# Substitutions in a nanobody against a PASTA domain-containing protein

The target was a PASTA domain-containing protein from Dactylosporangium.

Target sequence: MGTMSSIRLTRVPNLAGQTPAEATAALRAAGLELGVIREIGPAGTMVVLEQSTLAMTVAPVGTRVNLLVGRR

Starting nanobody, numbered sequentially rather than by an antibody scheme: QVQLVESGGGLVQAGDSLRLSCAASGLISSIRVYGWFRQAPGREREFVASILSSGDATYGTDSVKGRFAISRDNAKNTMYLQMNSLKPEDTAVYYCAAARRGSSGNPATYWGQGTQVTVSS

Predicted complex (target, then binder):
């Protein structure tokens, strides 16, 4: 078959409020990869504040998702 | 309410460059993430690129990463997608999207109307 290969797609989970460990697991379960994690604000228990690939949208399998994390 | 307006699309030849713009207006102070998506006929709308408030960018595929660059100008409330070395496979309607900083609930996502990019061989 001489057709162009299809890019496999997956739905991006909502990571807001998850810990970095939970977010990493959710990304991998969706076929995505963790990208850069940036921390902001004072030290403490960190949760995801922003995710680079928008929740509930479609992205290619293997897309790296960057996270901005900080205190609640 | 947030409005996103794309511009810069058009018909170009393979190998050409285009720069897309996405101007944001309205209650934009809470918007933290901007992104570009594209939809070709008969295909699902797919992620192309996004940029966090930190300036960190990510791209959907390796083919896009080497050719496209996302940036934002916070003073102008505008996001850009520089598209270089365009290929016929890049032909699609390109949509700007924006989202608020996440919470335990669903984040609000805003979409532009789309701008057509057509790359002829």
């Amino acid at each position: 078959m001489g057709t162009m290969s299809s890019i496999r797609l997956t739905r991006v989970p909502n990571l807001a409020g998850q810990t970095p460990a939970e977010a990493t697991a959710a990304l991998r379960a969706a076929g995505l990869e963790l990208g850069v994690i940036r921390e902001i604000g004072p030290a403490g228990t960190m949760v995801v504040l922003e995710q680079s690939t928008l929740a509930m949208t479609v992205a290619p399998v293997g897309t790296r998702v960057n996270l901005l994390v900080g205190r609640r | 309410q947030v409005q996103l307006v794309e511009s810069g699309g058009g018909l170009v030849q393979a190998g050409d460059s285009l720069r897309l713009s996405c101007a944001a207006s309205g209650l934009i102070s809470s918007i933290r993430v901007y992104g570009w998506f594209r939809q070709a006929p008969g295909r699902e709308r797919e992620f192309v690129a996004s940029i966090l408030s930190s300036g960190d960018a990510t791209y959907g595929t390796d083919s896009v990463k080497g050719r496209f660059a996302i940036s934002r100008d916070n003073a102008k409330n505008t996001m850009y997608l520089q598209m270089n070395s365009l290929k016929p496979e890049d032909t699609a309607v390109y949509y700007c999207a924006a989202a608020r900083r996440g919470s335990s609930g669903n984040p609000a996502t805003y979409w532009g109307q789309g701008t057509q990019v057509t790359v002829s061989s």

Every structure and every statement about binding here came from prediction, not measurement.

## Trial 1

A57P, in the binder's CDR2, ranked lower than the starting design. The alanine had only grazed target N66, whereas the proline made a backbone hydrogen bond to it. Next door, binder T58 traded its bond to the target R64 backbone for bonds to target S52 and N66, while binder V33 left target E50. The rearrangement may have cost more than it returned.

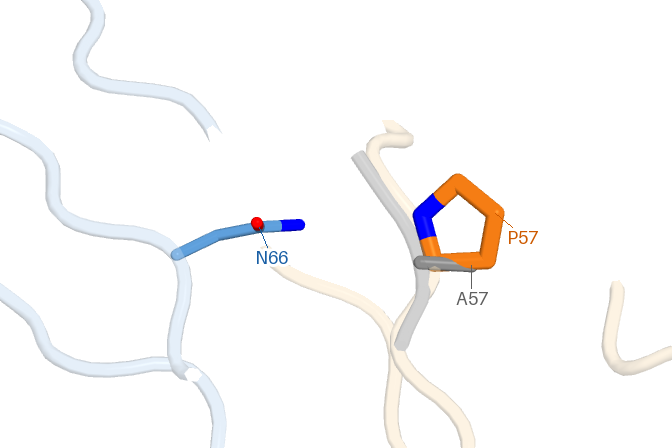
A57P beside target N66, with the old side chain in gray, the new one in orange and the target in blue. Throughout, dashed lines are the polar contacts of just the one model drawn; the text goes by what most predictions agree on, which may be fewer bonds.

## Trial 2

S54L, also in CDR2, scored about level with the starting design, which remained the current lead. The serine had brushed target R38 and L68, and the leucine packed against R38. Binder T58 switched partners as before and binder V33 lost target S52, perhaps offsetting the added packing.

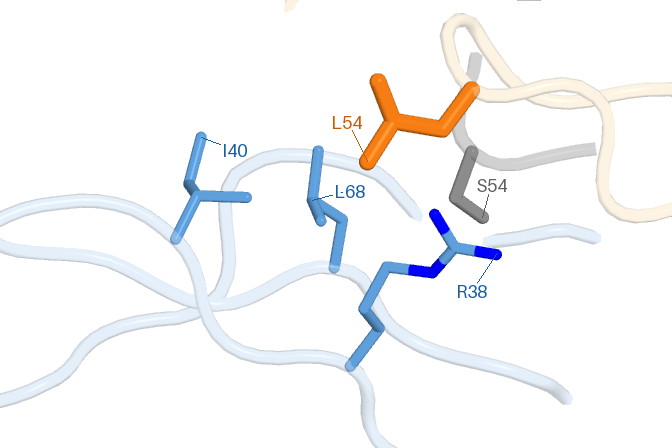
S54L with target R38, I40 and L68.

## Trial 3

L52F+S54L+N106Y scored far above the starting design and became the current lead. In CDR2, binder L52 had rested on target S52, N66 and L68. The phenylalanine kept these and reached target E50, Q51 and L67 too, spreading a flat ring across neighboring strands. Binder L54 again lay against target R38, while position 106 in CDR3 only skimmed target N14 before and after. The ring seemed the likeliest source of the gain, although L52F was not tried alone.

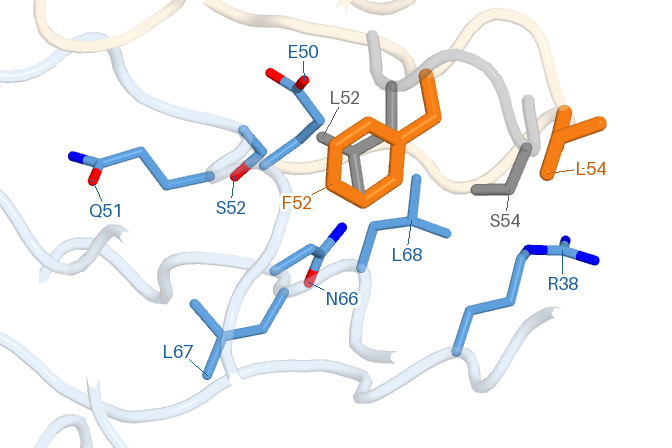
L52F+S54L among target R38, E50, Q51, S52, N66, L67 and L68.

## Trial 4

A57Q+R101Y+G102I was strongly disfavored by the calculation. In the current lead, binder A57 and G102 made backbone hydrogen bonds to target N66 and E50, respectively, and binder R101 hardly met E50. The variant could not be placed reliably, so its contacts were unknown. A branched isoleucine may have prevented a CDR3 conformation open to glycine, but the other substitutions could have contributed.

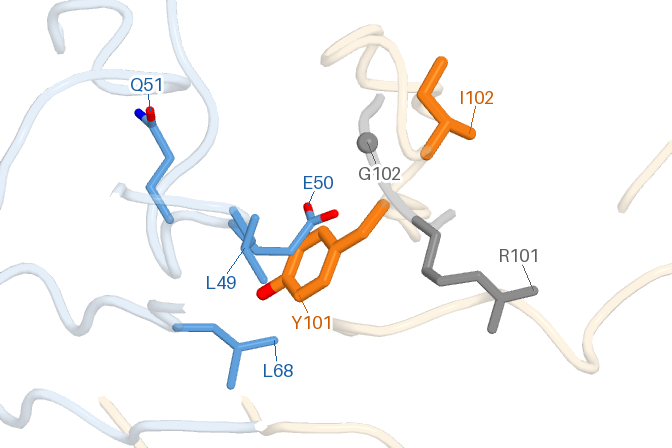
R101Y+G102I laid onto the earlier design's pose, near target L49, E50, Q51 and L68.

## Trial 5

A57P, tried on the new background, ranked higher than the current lead and was carried forward. Position 57 gave up its backbone hydrogen bond to target N66, but binder D56 gained one, and the backbone of binder G105 bonded to target N14. Proline restricts the backbone, and that restraint may have suited CDR2 once F52 and L54 were present. The same substitution had lost ground in trial 1, so its value depended on context.

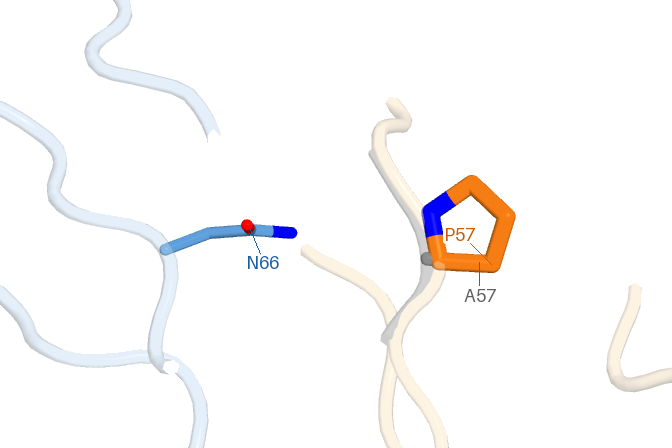
A57P next to target N66.

## Trial 6

G55R+P57D+T58P, all in CDR2, scored far below the current lead. Binder D57 formed a salt bridge with target R38, and binder R55 lay against target I40 and L68, but this brought its positive charge close to R38. Binder P58 lost the threonine's bond to the target R64 backbone, and binder L54 lost a backbone bond to target R38. Repulsion and missing hydrogen bonds plausibly outweighed the new contacts.

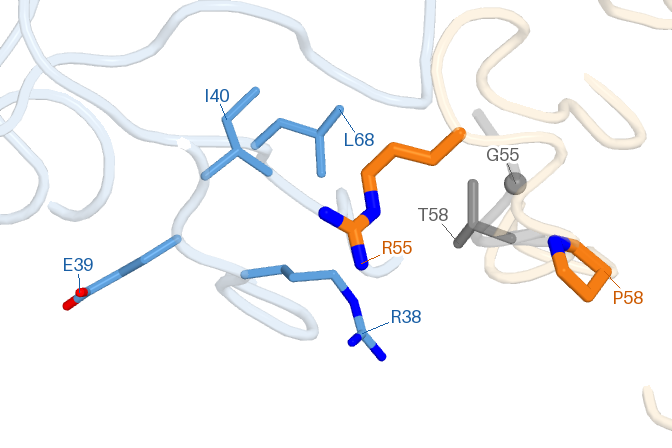
G55R+T58P near target R38, E39, I40 and L68, with the old binder laid onto the new pose.

## Trial 7

D56N+T58V+A99V was expected to reduce affinity sharply, and no dependable complex emerged. Asparagine removed the charge with which binder D56 had paired with target R38. Valine kept the shape of binder T58 but lacked the hydroxyl that had bonded to the target R64 backbone. Either loss could have mattered, as could added bulk at binder A99, which had lightly touched target E50 and L54.

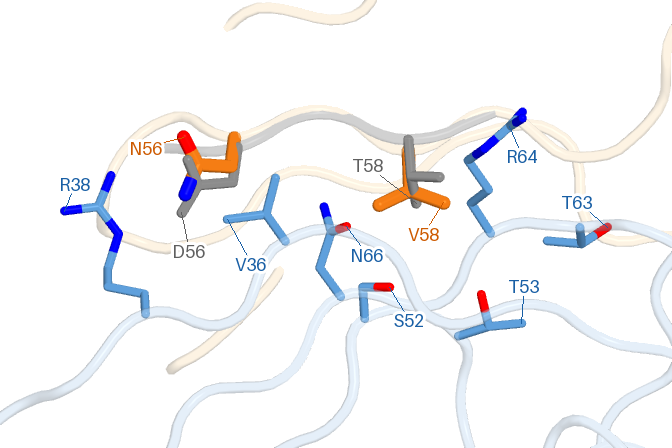
D56N+T58V laid onto the earlier design's pose, with target R38, S52, R64 and N66.

## Trial 8

S50T+F52W+T58H+G105S ranked far lower than the current lead and left the binding mode uncertain. Binder S50 and T58 had bonded to the target backbone at S52 and R64, binder F52 had covered the patch around target Q51 and L67, and the binder G105 backbone had bonded to target N14. Every replacement was larger, which suggested crowding without identifying a culprit.

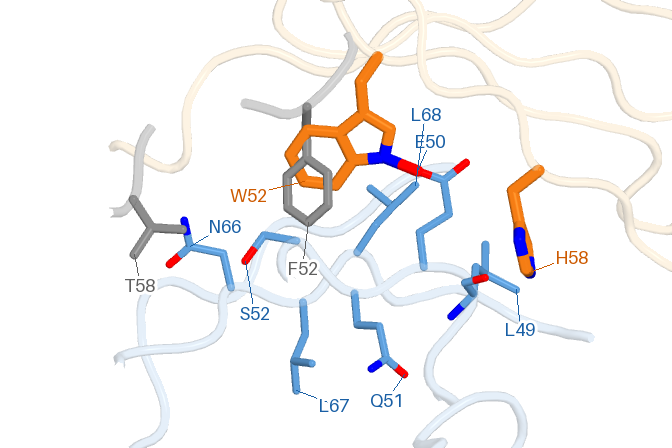
F52W+T58H with target E50, Q51, S52, N66, L67 and L68.

## Trial 9

T58S left the ranking essentially unchanged and was not adopted. Serine preserved the hydrogen bond to the target R64 backbone, and binder P57 picked up a backbone bond to target N66. The threonine's methyl group therefore appeared dispensable with the hydroxyl still in place.

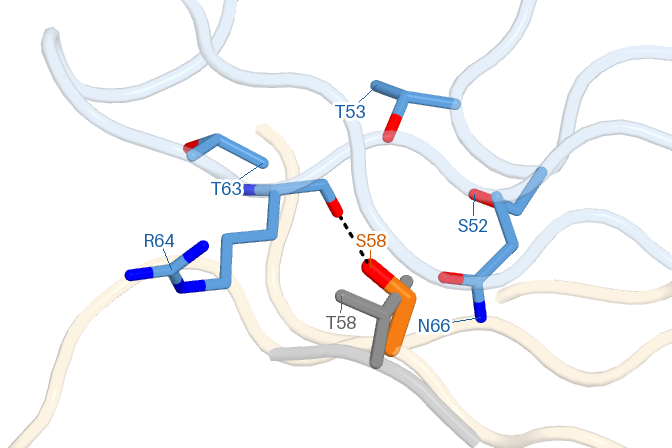
T58S among target S52, T53, T63, R64 and N66.

## Trial 10

V33A+S50Y+A97G+G105Y was heavily disfavored by the calculation, with no trustworthy placement on the target. It trimmed binder V33, which had leaned on target S52, and binder A97, which had grazed target L54. It also put large rings at binder S50 and G105, whose hydrogen bonds to target S52 and N14 required a close approach. The tyrosines may simply not have fitted, though neither was isolated.

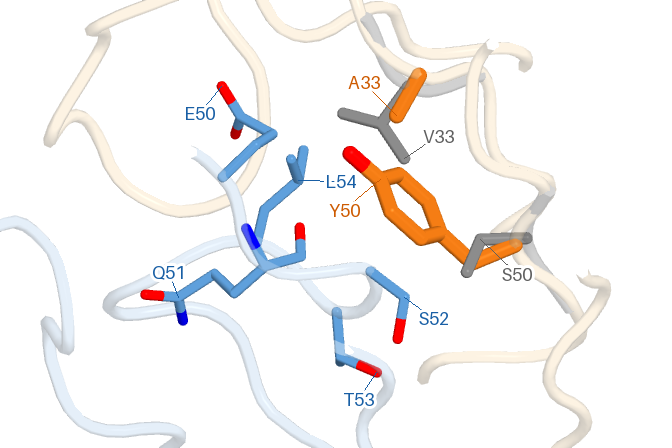
V33A+S50Y laid onto the earlier design's pose, along target E50 through L54.

## Trial 11

F52Y+P57N+A99N scored far below the current lead, and its contacts could not be assigned. Binder P57 had made only marginal contact with target N66, as had binder A99 with target E50 and L54, whereas binder F52 was extensively packed. The new ring hydroxyl was thus a suspect, but so was the loss of the proline's restraint.

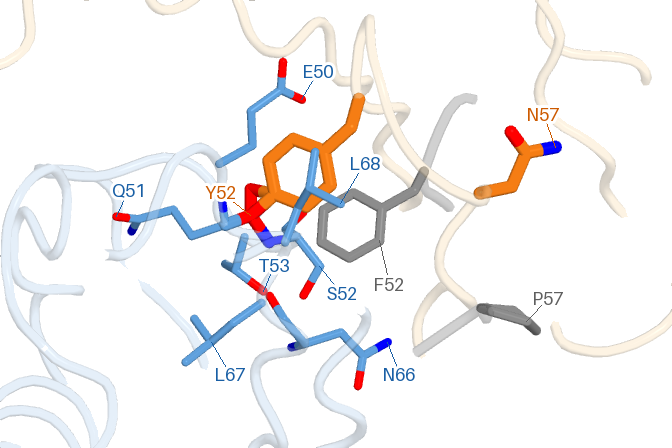
F52Y+P57N near target E50, Q51, S52, N66 and L68.

## Trial 12

F52Y alone was expected to reduce affinity greatly. A single hydroxyl was enough to leave the model without a credible complex, and could have accounted for the previous result. The phenylalanine's seat against target E50 to S52 and N66 to L68 probably offered either no room for that group or no hydrogen bond to repay its burial.

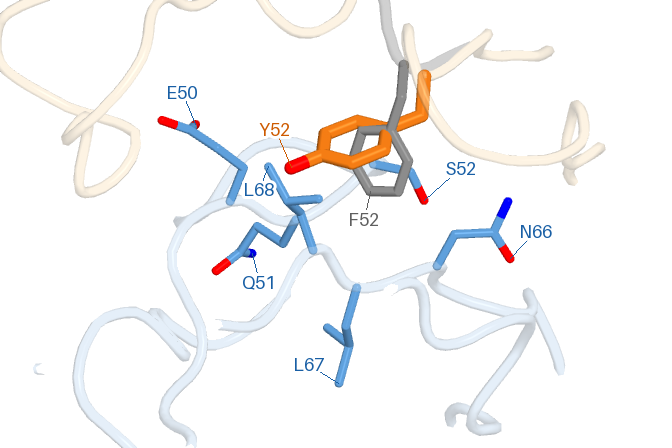
F52Y with target E50, Q51, S52, N66, L67 and L68.

## Trial 13

F52P+L54R+R100Y ranked far lower than the current lead and gave no reliable arrangement. Proline removed the ring at binder position 52, and arginine put a positive charge where binder L54 had lain against target R38. Both seemed more likely causes than the change at binder R100, which had scarcely reached target E50.

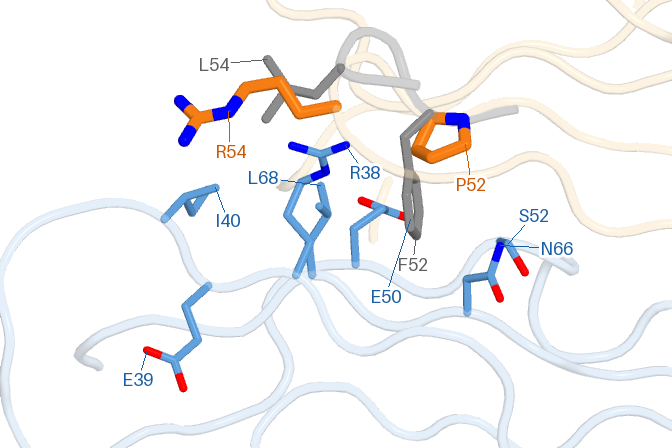
F52P+L54R laid onto the earlier design's pose, near target R38, E50, S52, N66 and L68.

## Trial 14

Y34M+T58S+P107G+T109D was expected to enhance affinity and became the current lead. Position 34 in CDR1 had no persistent target contact either way, and binder S58 kept the bond to the target R64 backbone. In CDR3, G107 now brushed target L54 and A55, while D109 lost the threonine's packing against target L54. Elsewhere, binder V33 gained target L54, binder L54 reached target L68, and the binder P57 backbone bonded to target N66.

T58S alone had been neutral, so the gain presumably needed at least one of the other substitutions. They may have let the loops settle differently, but their own contacts did not explain the result.

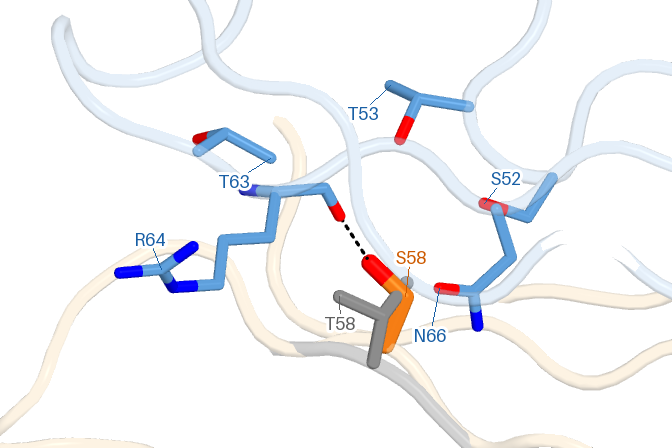
T58S beside target S52, T53, T63, R64 and N66.

## Trial 15

I28T+F52L+L54S+G107T scored far below the current lead. Back as leucine, binder residue 52 lost target L67 and L68, and binder S54 retained only a glancing contact with target R38. The backbone bonds from binder D56 to target N66 and from binder G102 to target E50 also disappeared, despite some new contacts nearby. Binder positions 28 and 107 had little or no contact either way, which pointed toward the CDR2 reversions without proving them responsible.

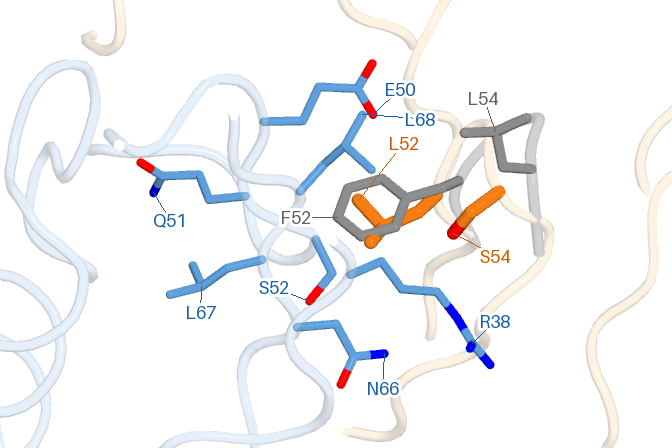
F52L+L54S with target R38, E50, S52, N66, L67 and L68.

## Trial 16

R100I, in CDR3, ranked lower than the current lead. The arginine had only skimmed target E50, and the isoleucine made no lasting contact, so direct contacts explained little. Longer-range attraction to the glutamate, or an effect on loop shape, might have been involved.

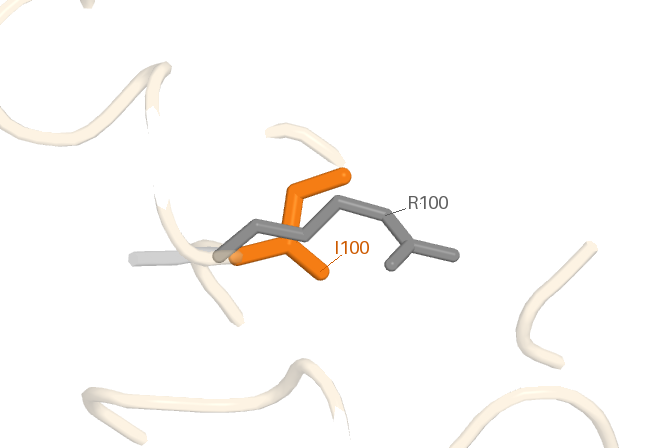
R100I, with no target residue close enough to be drawn.

## Trial 17

R32T+S50D+Y59R+Y106L was strongly disfavored by the calculation, and no convincing pose was found. Binder R32 had rested against target E50 and binder Y106 against target N14 and A16, while binder Y59 had been peripheral. S50D placed a carboxylate where a hydroxyl had bonded to the target S52 backbone. Burying that charge was a plausible penalty, although lost packing could have added to it.

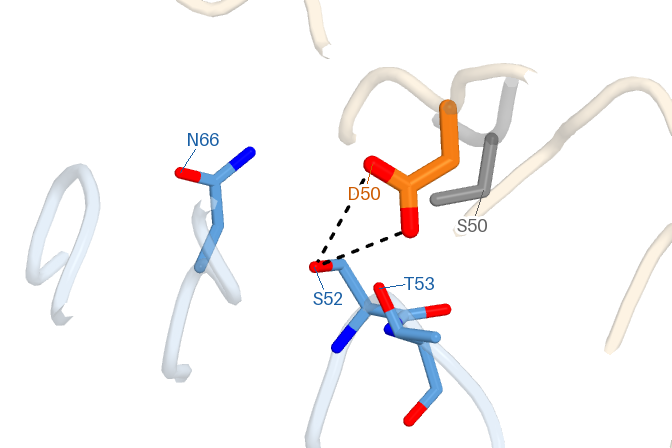
S50D near target S52, T53 and N66.

## Trial 18

F52H+L54R+D56Q+S104H was expected to reduce affinity severely, and the variant's position on the target was unresolved. Binder residue 52 became smaller and more polar, and target R38 lost its acidic partner while potentially facing another arginine. In CDR3, S104 had hydrogen bonded to target E50 and the Q51 backbone, a snug arrangement that histidine was unlikely to reproduce. Any of these changes might have been costly.

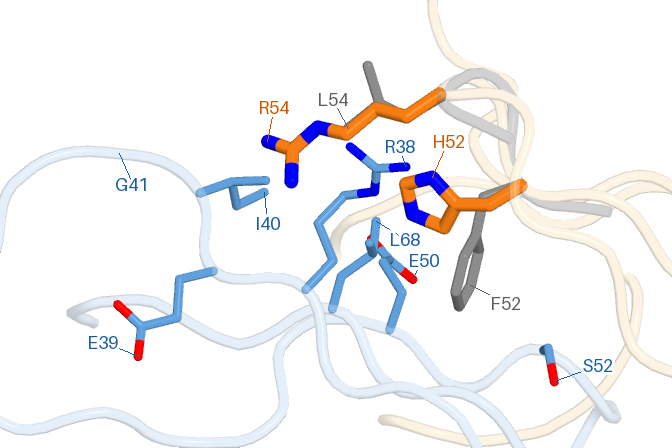
F52H+L54R laid onto the earlier design's pose, with target R38, I40, E50, S52 and L68.

## Trial 19

R32M+S104A+Y106F scored below the current lead. Binder M32 still lay against target E50. Binder A104 kept its packing on target Q51 and its backbone bond with target A55, but lost the serine's bonds to target E50 and the Q51 backbone. Binder F106 only grazed target N14 and A55, where tyrosine had sat against N14 and A16. The missing hydroxyls were the likeliest explanation, though their effects were not separated.

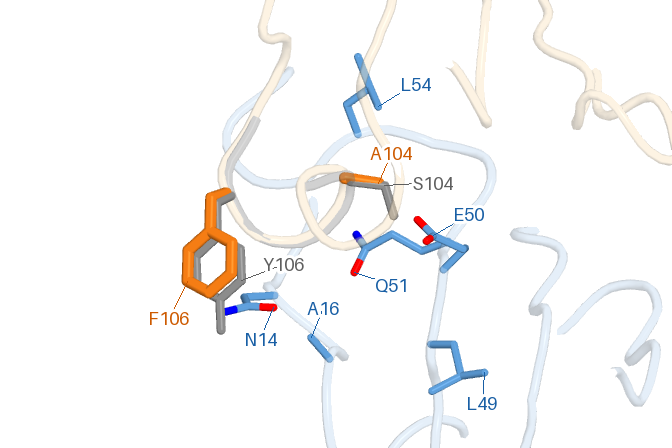
S104A+Y106F among target N14, A16, E50 and Q51.

## The resulting design

The best design overall came from trial 14. It carried Y34M+L52F+S54L+A57P+T58S+N106Y+P107G+T109D, ranked far higher than the start and had a confidently predicted interface.

Final sequence: QVQLVESGGGLVQAGDSLRLSCAASGLISSIRVMGWFRQAPGREREFVASIFSLGDPSYGTDSVKGRFAISRDNAKNTMYLQMNSLKPEDTAVYYCAAARRGSSGYGADYWGQGTQVTVSS

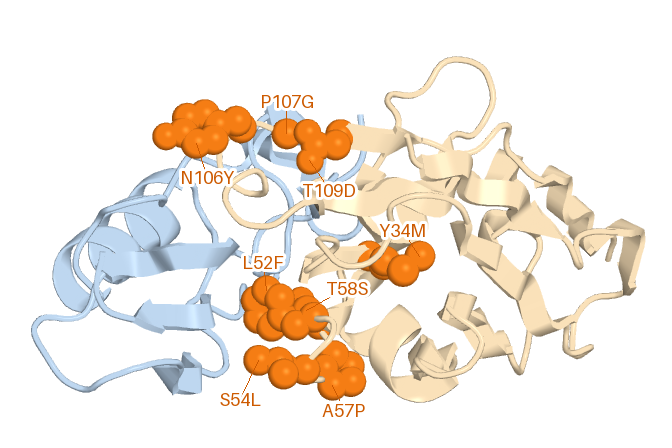
The whole final complex, with the target in pale blue, the binder in pale orange and side chains that differ from the start as orange spheres.

## What the target wanted from a binder

The predictions favored an interface centered on CDR2, with phenylalanine at binder position 52 covering target E50 to S52 and N66 to L68. Tyrosine alone was strongly disfavored there, and every combination that replaced the phenylalanine ranked far lower. Around target R38, the preferred designs offered leucine at 54 and an acidic residue at 56. Proline at 57 helped only after L52F+S54L+N106Y.

Small hydroxyl-bearing residues were favored where the binder met the target backbone: serine at 50 and 104, and serine or threonine at 58. In CDR3, the best design kept R100, glycines at 102 and 105, and tyrosine at 106 against target N14 and A16. Many of these preferences rested on combined substitutions and remained inferences. Binder R32 and V33 added packing from CDR1, and framework residues F37, E44 and F47 supplied further packing and a salt bridge to target R11, though these three were never varied.

The calculations argued against positive charge near target R38, bulk or charge at the small hydrogen-bonding positions, and removal of the hydroxyls that reached the target's backbone.